# A nanobody against fungal nuclear transport factor 2

## The starting design and how it sits

The starting design is a 121-residue nanobody (VHH) set against a fungal nuclear transport factor 2. Every structure here is a prediction, and every effect on binding is judged from those computed complexes, with nothing measured. Numbering runs sequentially along each chain and follows no antibody scheme.

Target sequence: MEQVAQQFTDYYYTTFDADRSQLAALYRPQSMLTFEGAQTQGAQAIVEKLASLPFQKVQHKVDTRDAQPTGDGQALVVLVTGMLLVDDGQNPLKFSQSFTLLPENGSFYVFNDIFRLNYG

Starting binder sequence: QVQLQESGGGLVQPGGSLRLSCAASGFTFSDYNMSWVRQAPGEGREWVSFIIWNSDDTYYADSVKGRFTIARDNVKNTLYLLMDSLKSDDTAVYYCAKSKTVVNPGPEAYWGQGTQVTVSS

The two are predicted to dock like this:
Amino acid sequence: MEQVAQQFTDYYYTTFDADRSQLAALYRPQSMLTFEGAQTQGAQAIVEKLASLPFQKVQHKVDTRDAQPTGDGQALVVLVTGMLLVDDGQNPLKFSQSFTLLPENGSFYVFNDIFRLNYG
Amino acid sequence: QVQLQESGGGLVQPGGSLRLSCAASGFTFSDYNMSWVRQAPGEGREWVSFIIWNSDDTYYADSVKGRFTIARDNVKNTLYLLMDSLKSDDTAVYYCAKSKTVVNPGPEAYWGQGTQVTVSS
């Protein structure tokens, strides 16, 4: 499961940082994003939310990544902590992000996605 | 040239067992995740099982979980599907496929002719 989590987060953050509009293939109608407490459901709505975020340039740096099985043992919960550089990157923002990944069609999709900036 | 050659299918009674093989060539087998996909007569393709490149993680469709086992041998460049407790619903042509990611942004690729599994009462 660690290798699945690594392949997923590498793809997710590389794609997010390059062109987050292309993340639509990762979500399904039943997927839910909670971004800083705001809930959005559905693949199109989720990608529209991410595309509307108020930054032009973003870079994720993963500091830690943990994965555990959940559900019937084939679903994965992935917890990421790291830093987010927005636009000119003078003040990195710390973040935590949790994904629940479900297997489908020889790959994985995001069932739940929870993102929080860490203040402190 | 990428080649995937499935074999090991046949006719079997309900409750029986089969072992399928997929011989791979023309690419670095150990760099790819591998899948089994099946297609029953008159139906679309159904994903069966998935194994990552290093053999640590295996995943199964609900319809086969507990009955089928996917395995790979990266030295022999061969993918396997061990099928136990076969049912008539398992009758299909079985194909193997490769992928580089755990995210599937497009259709899976099939290069072999598949191998027929027939479960007959």

The nanobody lies across the target's N-terminal helix and a strand and loop running from Pro103 to Phe108. From CDR3, Val102 rests on target Val4, Gln7, Phe8 and Phe108, Val103 meets target Phe8, Tyr11 and Leu26, and the Asn104 backbone hydrogen-bonds to target Ser107. Asn33 of CDR1 bonds to target Gln7.

CDR2 covers the start of the helix with Ile52, Trp53, Asp57 and Tyr59, while binder Trp47 and Phe50 lean on the loop around target Gly106. Farther along the framework, Lys65 forms a salt bridge with target Asp72, which also lies near the like charge of binder Asp62.

## The CDR loops against the helix and the target loop

Trial 1. Trp53Gly/Pro105Phe/Glu108Pro, applied to the starting design, yields a much tighter predicted binder. Binder Pro105 has no stable contact, whereas Phe105 nestles against target Gln7, Phe8, Tyr11 and Phe108, a largely aromatic patch well suited to a phenyl ring. The new Pro108 reaches target Asn105, and Gly53 trades the tryptophan's packing on target Gln3 for a backbone hydrogen bond.

The pose shifts, bringing binder Trp47 onto target Pro103 and Glu104 and binder Phe50 onto the same proline, while the CDR3 valines largely withdraw. Phe105 is a plausible main contributor, but the replacements arrive together and cannot be credited separately. All three are carried forward as the working design.

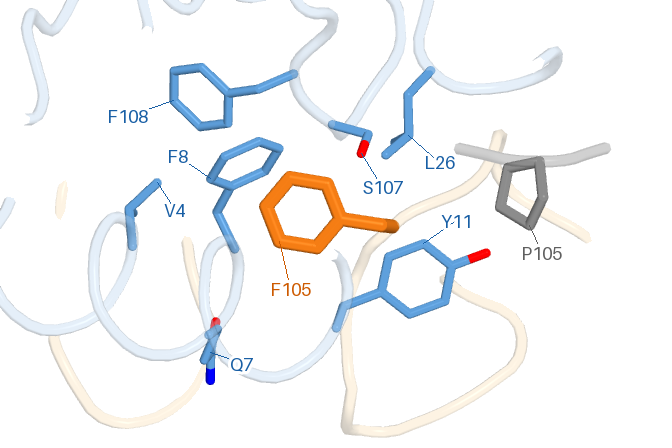
Pro105Phe near target Gln7, Phe8, Tyr11 and Phe108, with the old binder laid onto the new pose, the old side chain gray, the new one orange and target residues blue. Each close-up shows one of several predicted models, with close polar atoms joined by dashes; the description keeps to bonds found in a majority of the models.

Trial 2. For Asn104Thr/Pro108Glu, predicted binding is sharply down. Binder position 104 loses its backbone hydrogen bond to target Ser107, and the restored glutamate lets go of target Asn105. The nanobody moves, pulling its Trp47 and Phe50 off target Pro103. Proline's restricted backbone may help shape CDR3, though the threonine could share the blame.

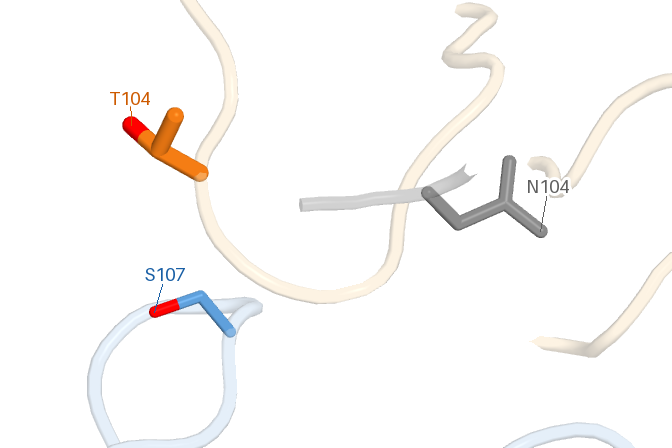
Asn104Thr beside target Ser107, with the old binder overlaid on the new pose.

Trial 3. Asn33Tyr/Gly53Tyr/Gly106Asn is likely a large setback. Each old residue makes a hydrogen bond that its successor lacks: binder Asn33 to the backbone of target Gly106, binder Gly53 to target Gln3, and binder Gly106 to target Ser107. Tyr53 does lie against target Gln3, but in the altered pose binder Phe105 leaves target Gln7. The added bulk may be hard to accommodate where the chains approach closely.

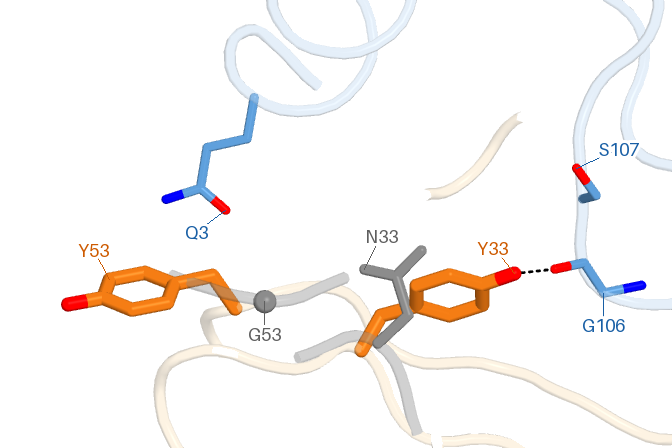
Gly53Tyr and Asn33Tyr with target Gln3, Gly106 and Ser107, the old binder superposed on the new pose.

Trial 4. Phe50Tyr/Phe105Val is predicted to be far weaker than the working design. Binder Phe50 ordinarily covers target Pro103, Gly106, Ser107 and Phe108, and binder Phe105 fills the aromatic patch. The variant has no reliable pose, so its contacts are unknown. A hydroxyl may be unwelcome at the first site, and valine may be too short for the second.

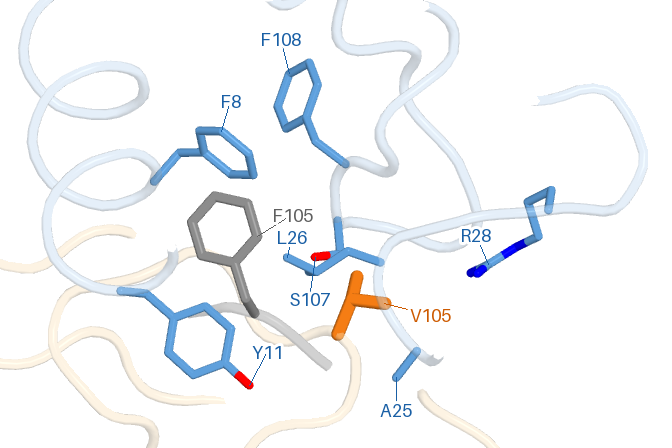
Phe105Val with target residues including Phe8, Tyr11, Leu26 and Phe108.

Trial 5. With Val103Leu in place, the binder is expected to hold the target about as before. Binder Val103 has no lasting contact in this pose, and the longer leucine reaches target Gln7. Touching that polar side chain apparently adds little, and the working design stays as it is.

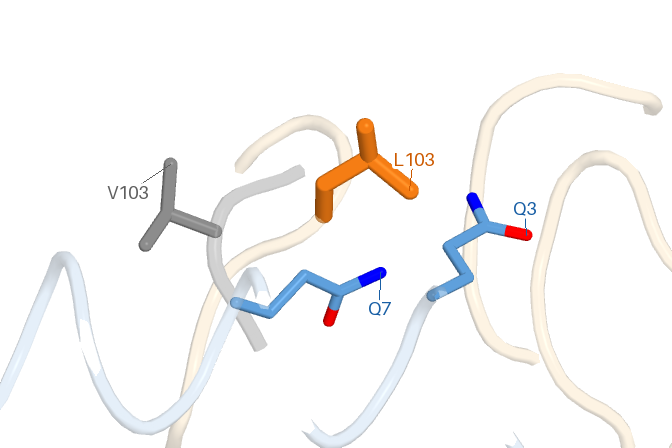
Val103Leu near target Gln3 and Gln7.

Trial 6. Ser55Gly/Val102Asp/Pro108Thr yields a much looser binder in the prediction, with no dependable placement on the target. Beforehand, binder Ser55 and Val102 only graze target Gln3 and Gln7 respectively, while Pro108 rests on target Asn105. Losing the proline ring could be costly, as could bringing a charge to the edge of the interface.

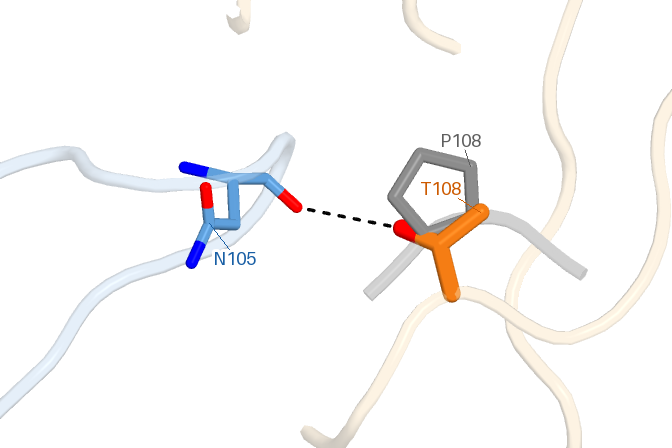
Pro108Thr beside target Asn105.

## The CDR2 flank around binder Tyr59

Trial 7. The call for Ser35Gln/Tyr59Phe/Gly106Val is that computed binding falls steeply. Binder Tyr59 lies on target Gln74, Pro103 and Phe108; phenylalanine gives up that proline and picks up target Met1 and Val4 as the pose changes. Binder position 35 skims target Gly106 either way. Valine at binder position 106 loses the backbone bond to target Ser107, as asparagine does in trial 3, which suggests that this turn needs glycine's small size or flexibility.

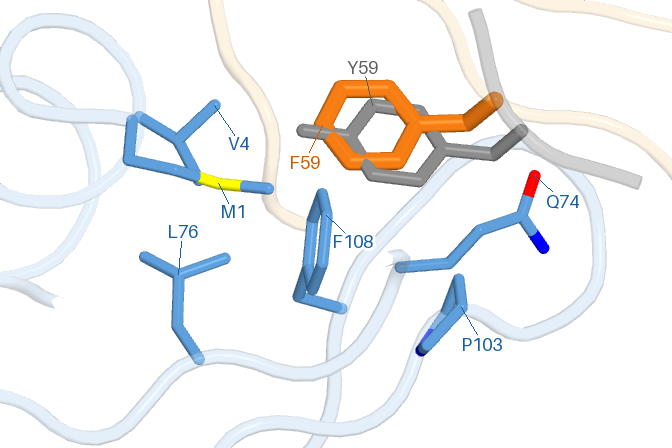
Tyr59Phe among target Met1, Val4, Gln74, Pro103 and Phe108.

Trial 8. Asp57Thr/Tyr59Phe/Asn104Thr is likely a major step back. In the working design, binder Asp57 hydrogen-bonds to the backbone of target Met1, Tyr59 reaches from target Gln74 to Phe108, and the Asn104 backbone bonds to target Ser107. No trustworthy complex emerges for the variant, so the contacts cannot say which of these modest chemical changes matters.

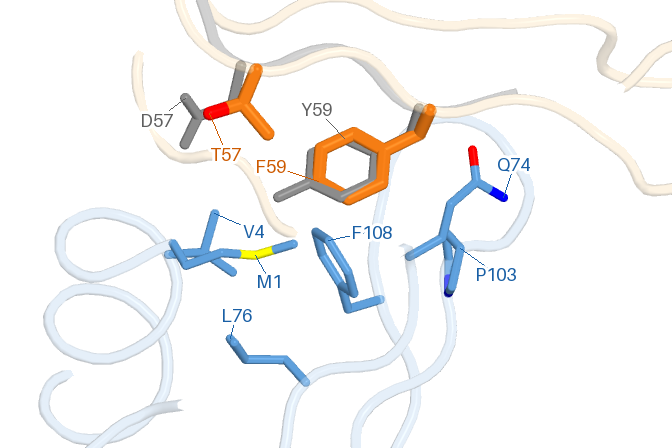
Tyr59Phe and Asp57Thr near target Met1, Val4, Gln74 and Phe108.

Trial 9. Against the working design, Tyr59Val/Asn104Leu is modelled as far weaker, again without a settled pose. Valine probably cannot span the target surface that the tyrosine ring covers. Leucine also removes the amide at binder position 104, which might help position the backbone for its bond to target Ser107.

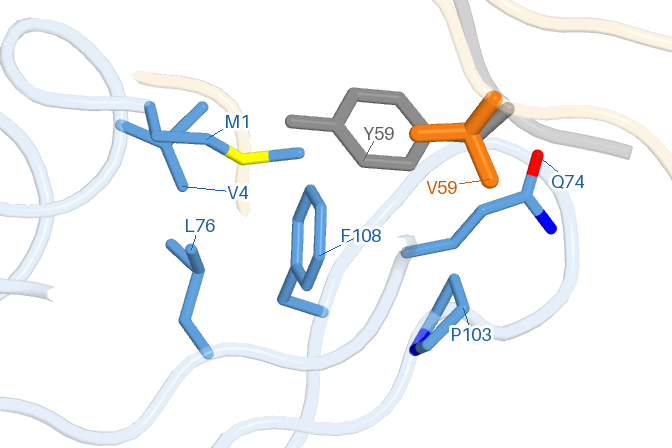
Tyr59Val with target Val4, Gln74, Leu76, Pro103 and Phe108.

## CDR3 and its surroundings

Trial 10. Once Phe105Val/Pro107His/Pro108Leu is introduced, the binder is predicted to hold the target more loosely. None of the new residues keeps a steady contact, so the phenyl ring's packing on the aromatic patch is gone, along with the prolines' contact with target Asn105, faint in the case of Pro107. Binder Trp47 and Phe50 slide off target Pro103 as in trials 2 and 7, suggesting that CDR3 influences how the whole face seats.

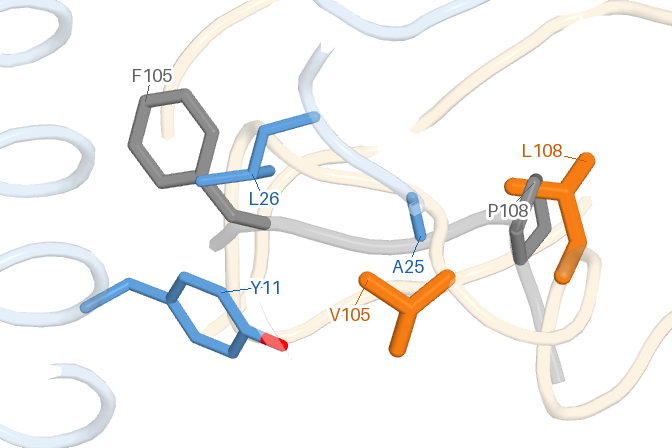
Phe105Val and Pro108Leu with target Tyr11, Ala25 and Leu26, the old binder laid over the new pose.

Trial 11. Phe29Val/Val103Leu yields a tighter predicted binder. Neither binder position, 29 in CDR1 or 103 in CDR3, touches the target consistently before or after, so direct contacts do not explain the gain. Since Val103Leu alone is neutral in trial 5, the comparison points to Phe29Val, by itself or in concert with the leucine, perhaps through loop conformation. Both replacements join the working design.

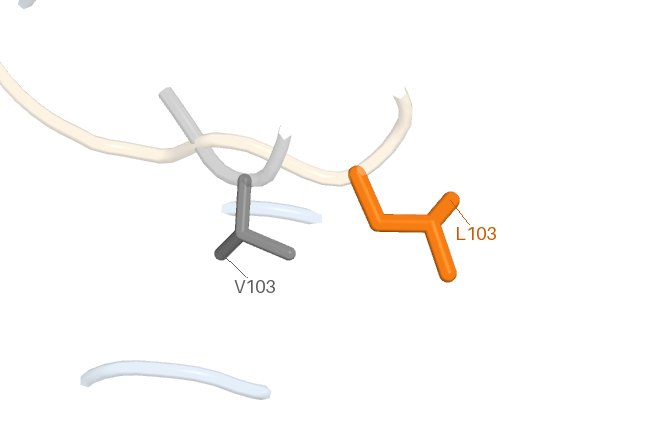
Val103Leu, with no target residue close enough to be drawn.

Trial 12. For Phe105Trp/Gly106Lys, expected binding is down. Binder Phe105 now reaches target Leu26 as well as Gln7, Phe8, Tyr11 and Phe108. Tryptophan stays on the patch but exchanges Leu26 for target Val4, so the larger ring may sit less snugly. Lysine merely brushes target Ser107, where glycine makes a backbone hydrogen bond. Either change could account for the loss.

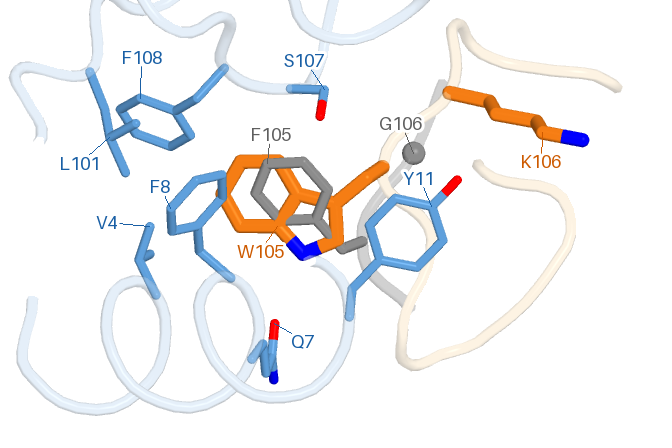
Phe105Trp and Gly106Lys near target Val4, Phe8, Tyr11, Ser107 and Phe108.

Trial 13. Asn54Thr/Asn104Leu/Pro107Ser is likely a setback. Binder Asn104 by now only grazes target Gln7, and leucine adds packing on target Val4 and Gln7 plus a backbone bond to target Ser107. Binder positions 54 and 107 remain marginal, near target Gln3 and Asn105 respectively. These contacts do not account for the decline; one possibility is that CDR3 loses stiffness without its Pro107.

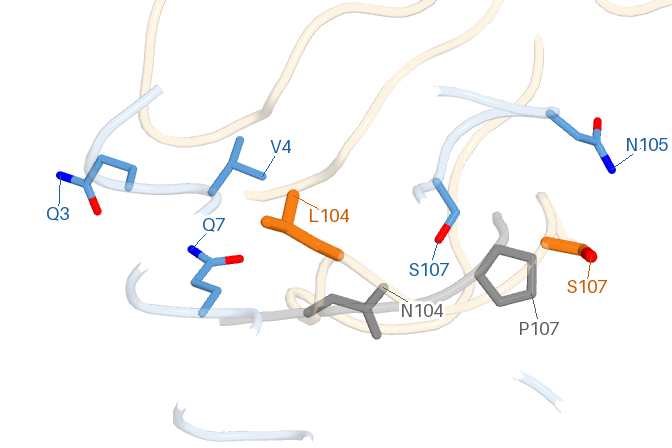
Asn104Leu and Pro107Ser with target Val4, Gln7, Asn105 and Ser107.

Trial 14. Thr101Gly comes out stronger than the working design in the prediction. This CDR3 position has no stable target contact as either residue, but binder Ser55 newly settles against target Gln3. Glycine permits backbone angles that a branched threonine disfavors, so it may relieve strain in the loop. The gain belongs to this single replacement, which is carried forward.

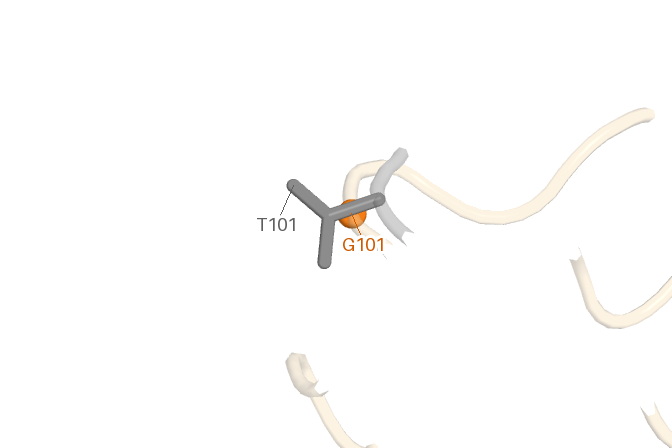
Thr101Gly, with no target residue near enough to appear.

## Contacts with target Gln7, Asn105 and Phe108

Trial 15. With Ile52Tyr/Asn54Ser/Phe105Trp, the binder is expected to grip the target much more loosely. Binder Ile52 rests on target Val4, and tyrosine extends that packing to target Gln7 and Phe108. Both Tyr52 and Ser54 hydrogen-bond to target Gln7, and the Ser54 backbone bonds to target Gln3.

In exchange, binder Asn33 loses its own bond to Gln7, binder Gly106 loses its bond to target Ser107, and Trp105 again misses target Leu26. The new contacts seem to displace better ones, so a busier interface need not be a stronger one.

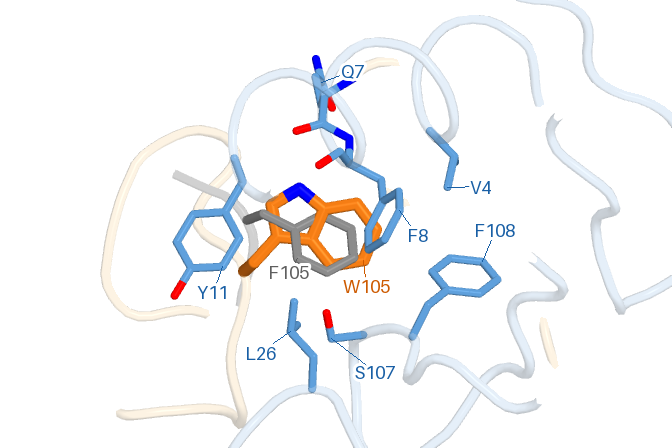
Phe105Trp among target Val4, Gln7, Phe8, Tyr11, Leu26 and Phe108.

Trial 16. Asn33Asp/Ser99Ala/Pro108Glu yields a far looser modelled binder whose pose is uncertain. Binder Ser99 has no regular contact to lose, but Asn33 bonds to target Gln7 and Pro108 lies on target Asn105. Aspartate lacks the amide's hydrogen-bond donor, and both new carboxylates would be costly to strip of water. Their separate effects are unresolved.

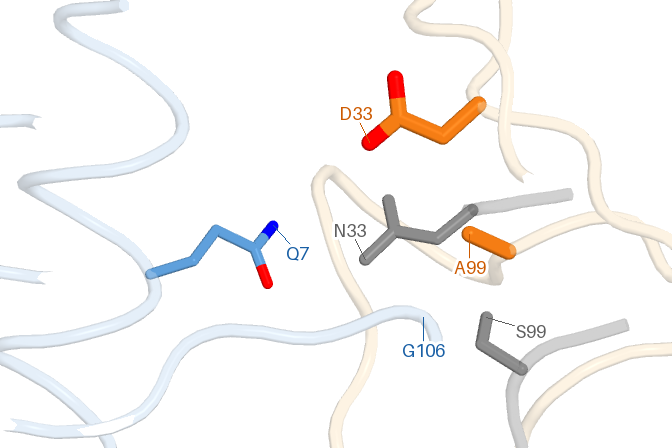
Asn33Asp and Ser99Ala with target Gln7 and Gly106.

Trial 17. The call for Pro108Tyr is that predicted binding drops a long way. Proline sits against target Asn105, whereas the tyrosine variant cannot be placed with confidence. This trial isolates binder position 108. The variants carrying glutamate, threonine or leucine there also fare worse, which fits a need for proline's compact ring and constrained backbone.

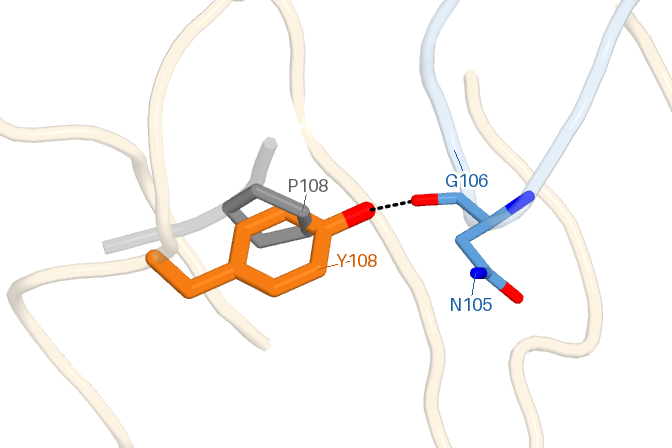
Pro108Tyr near target Asn105 and Gly106.

Trial 18. Compared with the working design, Phe50Ser/Phe105Trp is computed to be far weaker, and no credible pose is found. Serine removes the ring that covers target Pro103, Gly106, Ser107 and Phe108, while tryptophan enlarges the one on the aromatic patch. Both original phenylalanines touch target Phe108, so the pair may disrupt the center of the interface.

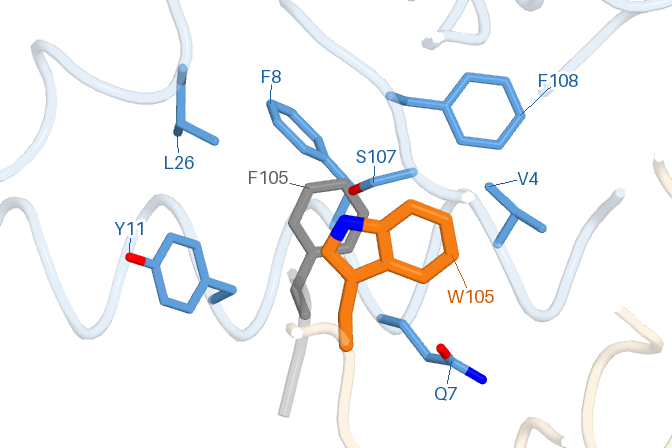
Phe105Trp with target Gln7, Phe8, Tyr11, Leu26 and Phe108.

## The whole interface

The best design overall is the one from trial 14, carrying Phe29Val/Trp53Gly/Thr101Gly/Val103Leu/Pro105Phe/Glu108Pro. It is predicted to bind far better than the starting design, and its interface is modelled with confidence.

Final binder sequence: QVQLQESGGGLVQPGGSLRLSCAASGFTVSDYNMSWVRQAPGEGREWVSFIIGNSDDTYYADSVKGRFTIARDNVKNTLYLLMDSLKSDDTAVYYCAKSKGVLNFGPPAYWGQGTQVTVSS

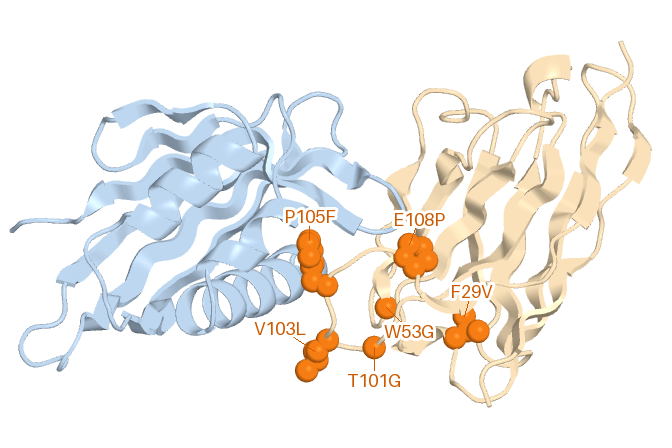
The final complex, with the target pale blue, the binder pale orange and the side chains that differ from the start as orange spheres.

The predictions favor a binder with an aromatic core around target Phe108. Binder Phe105 occupies the patch that this residue forms with target Gln7, Phe8, Tyr11 and Leu26, while binder Trp47, Phe50 and Tyr59 gather on target Pro103. Along the target loop, they favor glycine at binder position 106, bonding to target Ser107, and proline at 108, resting on target Asn105. Polar contacts complete the rim: binder Asn33 with target Gln7, Asp57 with target Met1, the Tyr60 backbone with target Gln74, and Lys65 with target Asp72. Away from the contact surface, the smaller binder residues Gly101 and Val29, the latter tried only alongside Leu103, are also favored.

The predictions disfavor replacing binder Pro108. They also disfavor variants with valine or tryptophan at binder position 105, a side chain at 106, or replacements at 33, 50, 59 or 104, although that evidence comes from combined changes. Extra contacts with the target helix bring no predicted benefit when they come at the expense of the hold on target Pro103 or Ser107.